# Side-chain replacements in an antibody against a DUF768 protein

The antibody Fv studied here covers a patch of helices and connecting loops on a DUF768 domain-containing protein from Acetobacteraceae. This surface mixes small and medium-sized nonpolar side chains with acidic residues, asparagines and an arginine.

Target sequence: MTGEDIDEWLDSWIEAHHQNWGEPSQAVAACLADAEKSGISPRDLNDAANGDLETYLQEEAEAIAEASDEAPEGF

Starting design: VH: QVQLVQSGAEVKKPGSSVKVSCKASGGTLTNVFIHWVRQAPGQGLEWMGEILPLIDWTDYNQRFKGRVTITADESTSTAYMELSSLRSEDTAVYYCARSLLLSRASYIDIWGQGTLVTVSS VL: DIVMTQTPLSLSVTPGQPASISCRSSQSLVFSNGVNALHWYLQKPGQSPQLLIYEASNRASGVPDRFSGSGSGTDFTLKISRVEAEDVGVYYCMQTFSSPLTFGQGTKLEIK

Backbone model:
Amino acid sequence: MTGEDIDEWLDSWIEAHHQNWGEPSQAVAACLADAEKSGISPRDLNDAANGDLETYLQEEAEAIAEASDEAPEGF
Amino acid sequence: QVQLVQSGAEVKKPGSSVKVSCKASGGTLTNVFIHWVRQAPGQGLEWMGEILPLIDWTDYNQRFKGRVTITADESTSTAYMELSSLRSEDTAVYYCARSLLLSRASYIDIWGQGTLVTVSS
Amino acid sequence: DIVMTQTPLSLSVTPGQPASISCRSSQSLVFSNGVNALHWYLQKPGQSPQLLIYEASNRASGVPDRFSGSGSGTDFTLKISRVEAEDVGVYYCMQTFSSPLTFGQGTKLEIK
């Protein structure tokens, strides 16, 4: 599996799970477990996340939330 | 503070196996990698492999593939390294060491006290 | 495998004088987020290695500020501004960028 394949896998995984992944440590554990089932090692996944999977997941989830939450908060 | 406490020194004959234990005291194996690193007398440090107990994942230095097995028991917070088909060149101090899964670059921050394994006829 | 080359391999220093140790990697150790996967360890005589510097330039807890790390990519330096007797031992650089994880050969620091 190429680095581009891993990037695509990670993007798809985040899209599918970001709303329901719970605490950051739970999200990291779930992502690592699902990646391993797909043949992606923890080190390769972490490398695709710039050496910091937890921060990568948090930042991507925040970016997705900002893009989808354009309405002002109501009373 | 977490400490890694290893099993005691061993004397082994060529062709046998050794299993070294590494117990996390004051902590758990949750969200950590446990590494095994050896040091032959008067030599440098050599990384043997690692385990991520969270998902039961291992990675080995190809120099040791086929002879090294790394395992962990989360219920006892203990990791193990087994080296088979021992040779005199395997005489070394064997260290376990830890890195936090969630730290950047996964640097080793805690080392065990080391276990001397002597292989002689 | 990423080869880590340390220079010098041996260093003899008068107490109170500075020391400098170089570590060069066979390929870049910097992630795209700017983090360098290069760390420094000290093994004092008869002891396990201990962390001094992580991510090229961050001092570990309890490490005196006379120790500093610098560099990026393939060239890294550990400096001790004023060597003390307790600094004796072997210094190792280590990369955690890719498997297998590898160490430099070590630099033995002695007091003159």
């Amino acid at each position: 599996m190429t680095g581009e394949d891993i990037d695509e896998w990670l993007d798809s995984w985040i899209e599918a799970h970001h709303q329901n992944w719970g605490e950051p440590s739970q999200a990291v554990a779930a992502c690592l477990a699902d990646a391993e089932k797909s043949g992606i090692s923890p080190r390769d996944l972490n490398d695709a996340a710039n050496g910091d999977l937890e921060t990568y997941l948090q930042e991507e989830a925040e970016a997705i939330a900002e893009a989808s939450d354009e309405a002002p908060e109501g009373f | 503070q977490v400490q890694l406490v290893q099993s005691g020194a061993e004397v082994k004959k060529p062709g046998s196996s050794v299993k070294v234990s590494c117990k996390a005291s004051g902590g758990t194996l949750t969200n950590v990698f446990i590494h095994w690193v050896r040091q032959a007398p008067g030599q440098g440090l050599e990384w043997m492999g690692e385990i991520l107990p969270l998902i039961d994942w291992t990675d080995y230095n190809q120099r040791f593939k086929g002879r090294v097995t790394i395992t962990a028991d989360e219920s006892t917070s203990t990791a193990y390294m087994e080296l088979s088909s021992l040779r005199s060149e395997d005489t070394a101090v064997y260290y376990c060491a830890r890195s936090l899964l969630l730290s950047r670059a996964s640097y080793i921050d805690i080392w065990g006290q080391g276990t001397l394994v002597t292989v002689s006829s | 495998d990423i080869v880590m080359t340390q220079t010098p391999l041996s260093l003899s220093v008068t107490p109170g004088q500075p020391a400098s140790i170089s570590c060069r990697s066979s390929q870049s150790l910097v992630f795209s987020n700017g983090v360098n996967a290069l760390h420094w360890y000290l093994q004092k005589p008869g002891q396990s290695p201990q962390l001094l510097i992580y991510e090229a330039s961050n001092r570990a807890s309890g490490v005196p500020d006379r120790f500093s790390g610098s560099g990026s990519g393939t060239d890294f330096t550990l400096k001790i501004s004023r060597v003390e007797a307790e600094d004796v031992g072997v210094y190792y650089c280590m990369q955690t960028f890719s498997s297998p994880l590898t160490f430099g050969q070590g630099t033995k620091l002695e007091i003159k």

All structures and binding effects below are computed predictions, not laboratory measurements. Numbering is sequential along each chain, and antibody residues are marked heavy or light. Each trial makes one replacement in the running best, which at first is the starting design.

## Trial 1: heavy I55V

Problem: What happens when heavy I55V shortens a side chain in CDR-H2?

Solution: Computed binding goes down. Valine still touches target L32 and A33, as isoleucine does, and heavy R104 gains contact with target G51. The smaller side chain probably fills the space against the helix less completely, so isoleucine stays.

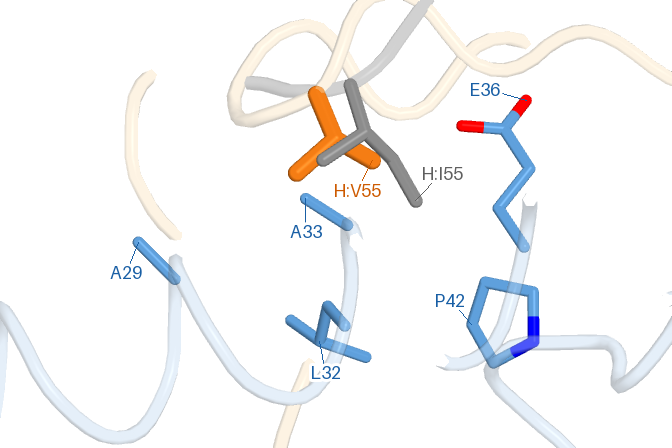
Heavy I55V near target L32 and A33, with the old side chain gray, the new one orange and target residues blue. Only one of the repeated predictions is pictured each time, with dashes for its possible hydrogen bonds; the discussion ignores those that don't recur across predictions.

## Trial 2: heavy L54P

Problem: How does heavy L54P fare in the same loop?

Solution: It underperforms in silico. Leucine rests against target A29, whereas the proline variant cannot be placed reliably. Proline restricts the backbone and lacks an amide hydrogen, so it may distort CDR-H2.

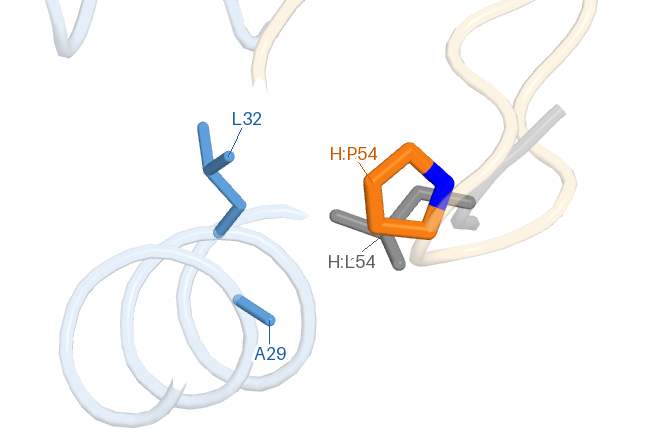
Heavy L54P beside target A29 and L32.

## Trial 3: heavy L54M

Problem: What does heavy L54M do at that position?

Solution: It is predicted to be harmless, without improving on the running best. Methionine keeps the contact with target A29 and reaches target L32, while heavy W57 gains a hydrogen bond to target E36. A flexible nonpolar chain seems an adequate substitute, but leucine is retained.

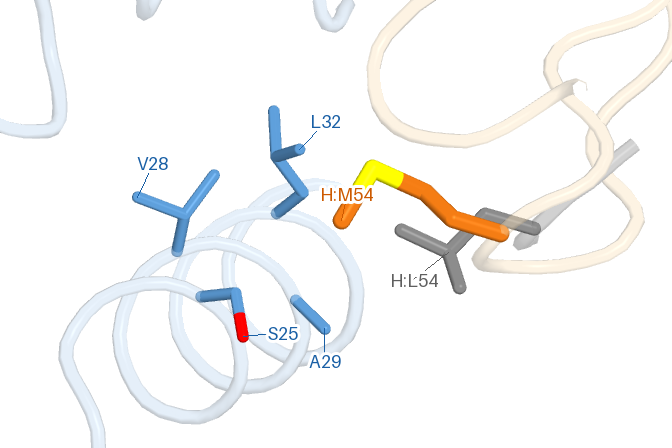
Heavy L54M with target V28, A29 and L32.

## Trial 4: heavy L52P

Problem: How does the design respond to heavy L52P, earlier in CDR-H2?

Solution: The variant scores below the running best. Leucine lies against the ring of target P42, and with proline no dependable binding arrangement emerges. Lost nonpolar contact or an altered loop shape could be responsible.

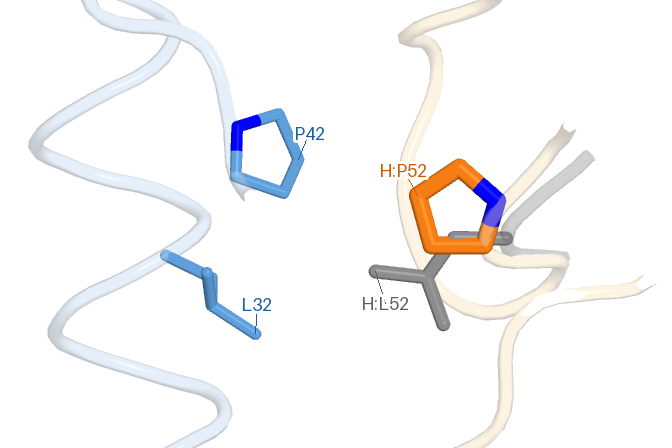
Heavy L52P near target L32 and P42.

## Trial 5: heavy I55D

Problem: What follows when heavy I55D brings a negative charge into CDR-H2?

Solution: The replacement is predicted to be harmful. Isoleucine covers target L32 and A33, but the aspartate variant's placement is uncertain. Those nonpolar side chains presumably cannot compensate a carboxylate for the water it would lose.

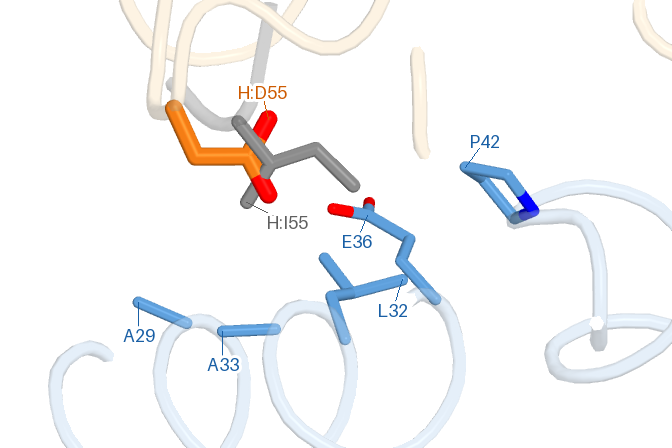
Heavy I55D alongside target L32, A33 and E36.

## Trial 6: heavy L101M

Problem: What is the effect of heavy L101M in CDR-H3?

Solution: Computed binding stays about level, and leucine remains. Either residue touches target L32, consistent with their similar size and nonpolar character. Elsewhere, heavy R104 gains a backbone hydrogen bond with target G51, while light S32 loses its hydrogen bond to target N50.

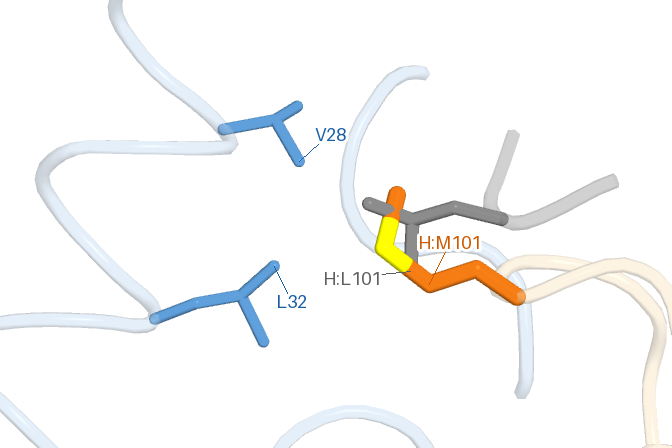
Heavy L101M beside target V28 and L32.

## Trial 7: heavy W57L

Problem: How does heavy W57L, an aromatic-to-aliphatic replacement in CDR-H2, compare?

Solution: It underperforms the running best in silico. Tryptophan spreads across target E36, S41 and P42, and the leucine variant has no well-defined position on the target. Leucine is probably too small to cover the same stretch.

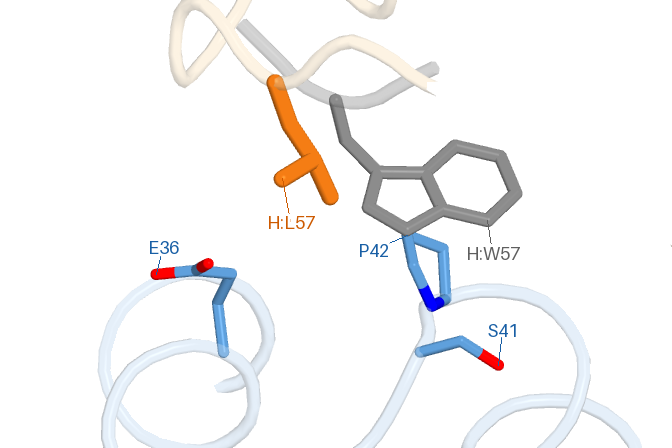
Heavy W57L with target E36, S41 and P42.

## Trial 8: heavy I55W

Problem: What happens when heavy I55W enlarges a CDR-H2 side chain?

Solution: Computed binding goes down sharply. Isoleucine's fit against target L32 and A33 gives way to an unreliable model of the complex, perhaps because the indole ring is too bulky. Taken with valine and aspartate, this suggests that both size and nonpolar character matter here.

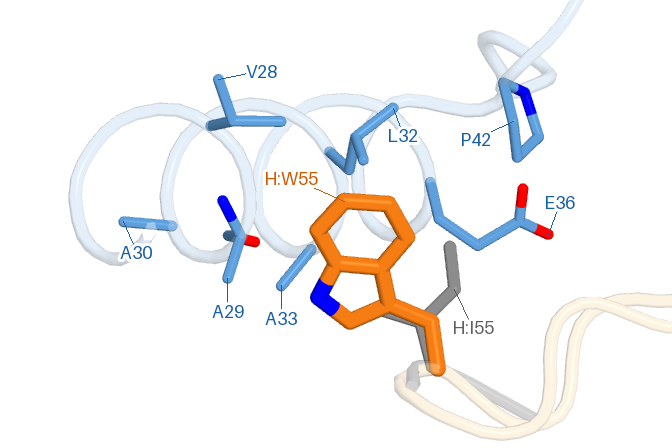
Heavy I55W, laid onto the earlier design's pose, near target A29, L32 and A33.

## Trial 9: heavy A105V

Problem: What does heavy A105V do by adding a branched side chain to CDR-H3?

Solution: It scores about the same as the running best and is not kept. Alanine only grazes target G51, and valine makes no consistent target contact. Heavy S103 gains a backbone hydrogen bond to target N46, while light S32 and light N33 lose their contacts with target N50, changes that may offset each other.

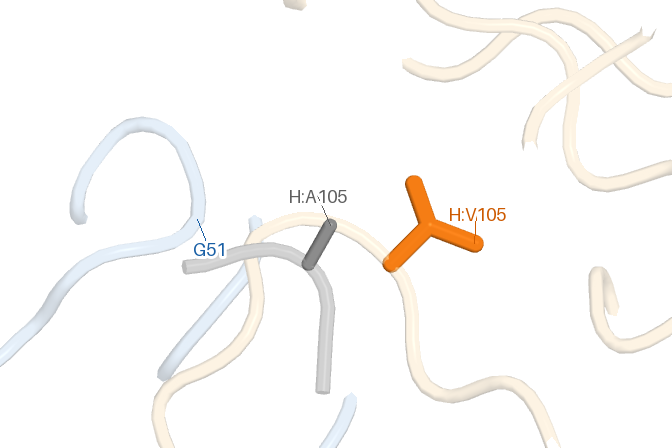
Heavy A105V near target G51.

## Trial 10: heavy R104P

Problem: How does heavy R104P fare in CDR-H3?

Solution: It outperforms the starting design in silico and becomes the running best. Arginine leans on target D52, whereas proline sits against target G51. Heavy L102 shifts from target E54 to L53, heavy S103 gains a backbone hydrogen bond to target N46, and heavy I55 reaches target A29.

Heavy W57 loses contact with target S41, and light S32 its hydrogen bond to target N50. Proline may outweigh those losses by holding CDR-H3 in a shape that suits the target loop.

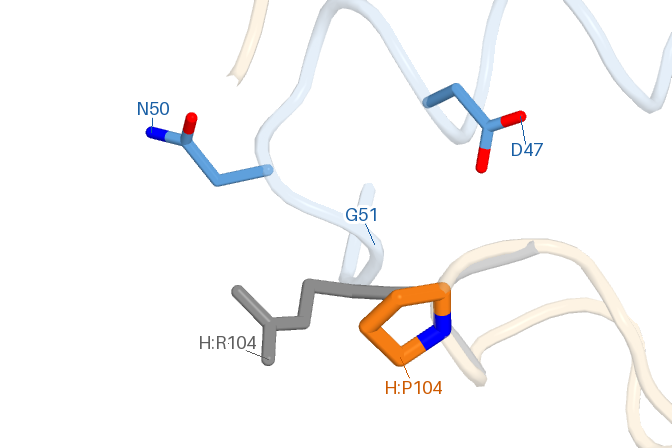
Heavy R104P near target N50 and G51, with the old binder laid onto the new pose.

## Trial 11: heavy L102D

Problem: With that proline in place, what does heavy L102D do in CDR-H3?

Solution: It is predicted to be harmful. Leucine lies against target D52 and L53, while aspartate puts a negative charge close to that of target D52. Repulsion is a likely cause, and heavy S103 also loses its backbone hydrogen bond with target G51.

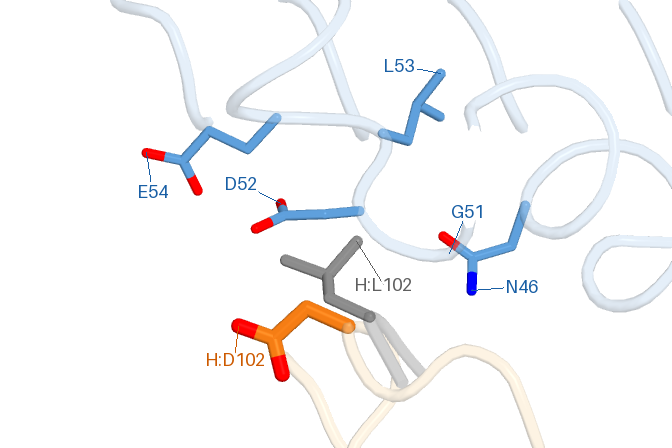
Heavy L102D with target G51, D52 and L53.

## Trial 12: light F31L

Problem: What is the effect of light F31L, which removes an aromatic ring from CDR-L1?

Solution: Computed binding goes up, and leucine is carried forward. Both side chains touch target D47, so the contacts do not explain the gain. Leucine may simply fit the available space more easily than a rigid ring.

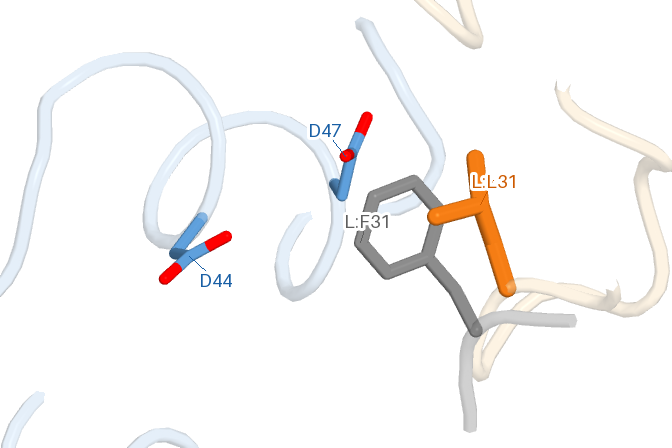
Light F31L beside target D44 and D47.

## Trial 13: heavy S103T

Problem: How does the design respond when heavy S103T adds a methyl group in CDR-H3?

Solution: The variant scores above the running best and takes its place. Threonine keeps serine's backbone-to-backbone hydrogen bond with target G51 and makes a backbone hydrogen bond to target N46, absent in the preceding design. Heavy L101 also reaches target P42, and light N33 gains hydrogen bonds to target D47. Threonine's branching may steady the loop in a favorable shape.

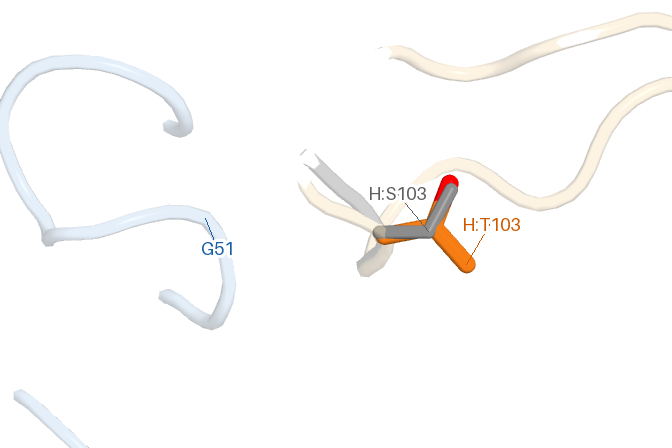
Heavy S103T next to target G51.

## Trial 14: heavy E50Q

Problem: What follows when heavy E50Q exchanges an acid for an amide in CDR-H2?

Solution: The replacement is predicted to be very harmful. Glutamate forms a salt bridge with target R43, and the glutamine variant finds no trustworthy placement. Since the two side chains are nearly the same size, the lost charge is the likely cause.

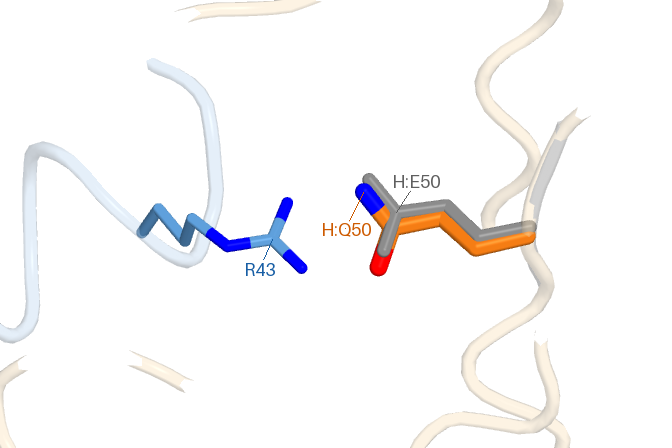
Heavy E50Q, laid onto the earlier design's pose, with target R43.

## Trial 15: heavy S106D

Problem: What happens when heavy S106D adds an acid to CDR-H3?

Solution: Computed binding goes down. Serine just brushes target R43, while aspartate presses against it and forms a salt bridge. However, heavy F33 loses contact with that arginine, heavy L101 leaves target P42, and heavy T103 loses its backbone hydrogen bond with target G51. The new charge pair seems to cost more than it returns.

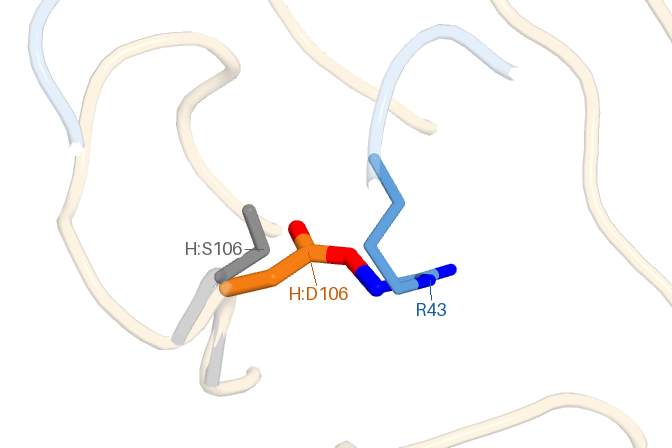
Heavy S106D beside target R43.

## Trial 16: light L31F

Problem: How does light L31F, restoring the CDR-L1 ring, fare now that heavy T103 is present?

Solution: It underperforms in silico, so leucine stays. Contact with target D47 persists, but heavy F33 parts from target R43, heavy L101 from target P42, and light N33 loses its backbone hydrogen bond to target D47. The ring may shift how the whole antibody sits.

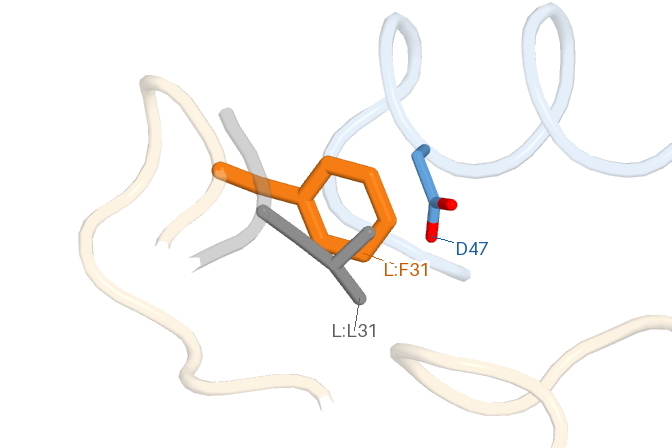
Light L31F next to target D47.

## Trial 17: heavy T103D

Problem: What is the effect of heavy T103D in CDR-H3?

Solution: It scores below the running best. Aspartate retains the backbone hydrogen bond to target N46 but loses the one with target G51. It may favor a different loop shape, and its charge may be unwelcome beside this acidic stretch of the target.

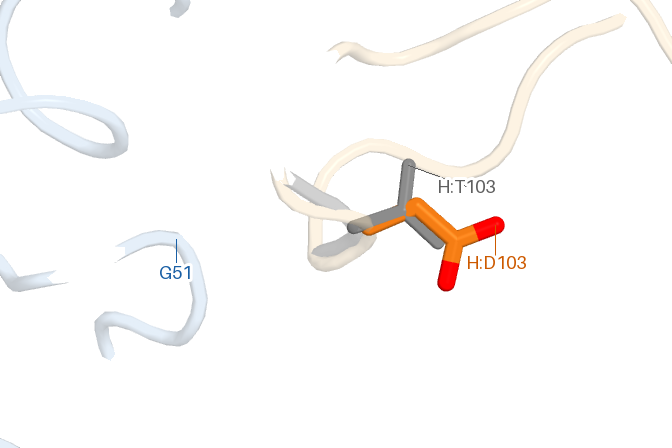
Heavy T103D near target G51.

## Trial 18: heavy F33W

Problem: How does heavy F33W, a larger aromatic in CDR-H1, compare?

Solution: It is predicted to be harmful, and phenylalanine stays. Either ring rests on target P42 and R43, but with tryptophan, heavy L101 no longer touches target P42. The extra bulk may crowd out that neighbor.

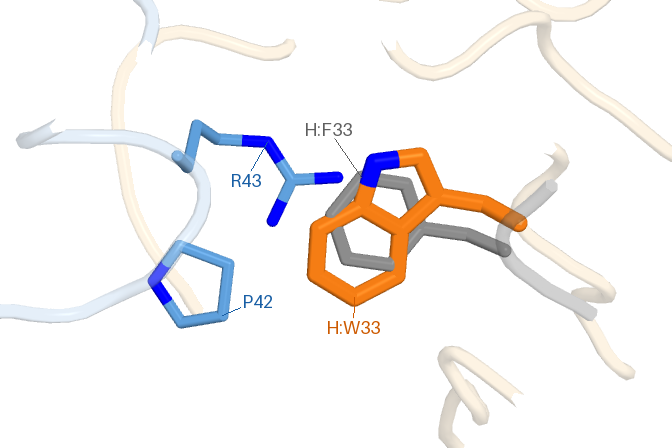
Heavy F33W with target P42 and R43.

## The design with heavy S103T/R104P and light F31L

The overall best design combines heavy S103T/R104P with light F31L. It scores far above the starting design in silico, and its interface is predicted with confidence.

Final design: VH: QVQLVQSGAEVKKPGSSVKVSCKASGGTLTNVFIHWVRQAPGQGLEWMGEILPLIDWTDYNQRFKGRVTITADESTSTAYMELSSLRSEDTAVYYCARSLLLTPASYIDIWGQGTLVTVSS VL: DIVMTQTPLSLSVTPGQPASISCRSSQSLVLSNGVNALHWYLQKPGQSPQLLIYEASNRASGVPDRFSGSGSGTDFTLKISRVEAEDVGVYYCMQTFSSPLTFGQGTKLEIK

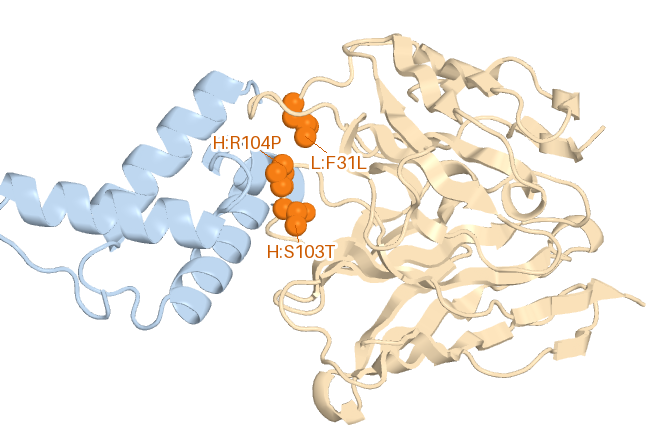
The whole final complex, with the target pale blue, the binder pale orange and the side chains of heavy S103T/R104P and light F31L as orange spheres.

## What this target wants from a binder

The predictions favor a charge pair flanked by well-fitted nonpolar side chains. Heavy E50 supplies the negative partner for target R43, which heavy F33 and light L101 also touch. Heavy F33, L52, W57 and L101 gather around target P42. Against target A29, L32 and A33, isoleucine is the preferred residue of those tried at heavy 55, while heavy 54 accepts leucine or methionine.

From target N46 to L53, the models favor a nonpolar leucine at heavy 102, threonine with its backbone hydrogen bonds at heavy 103, and a rigid proline at heavy 104. Beside target D47, light 31 does better as leucine than phenylalanine, with light S32 and N33 supplying hydrogen bonds.

The predictions argue against neutralizing heavy E50, placing proline at heavy 52 or 54, shrinking heavy I55 or W57, and putting tryptophan at heavy 33 or 55. They also disfavor aspartate at heavy 55, 102, 103 and 106, even where it makes a new salt bridge.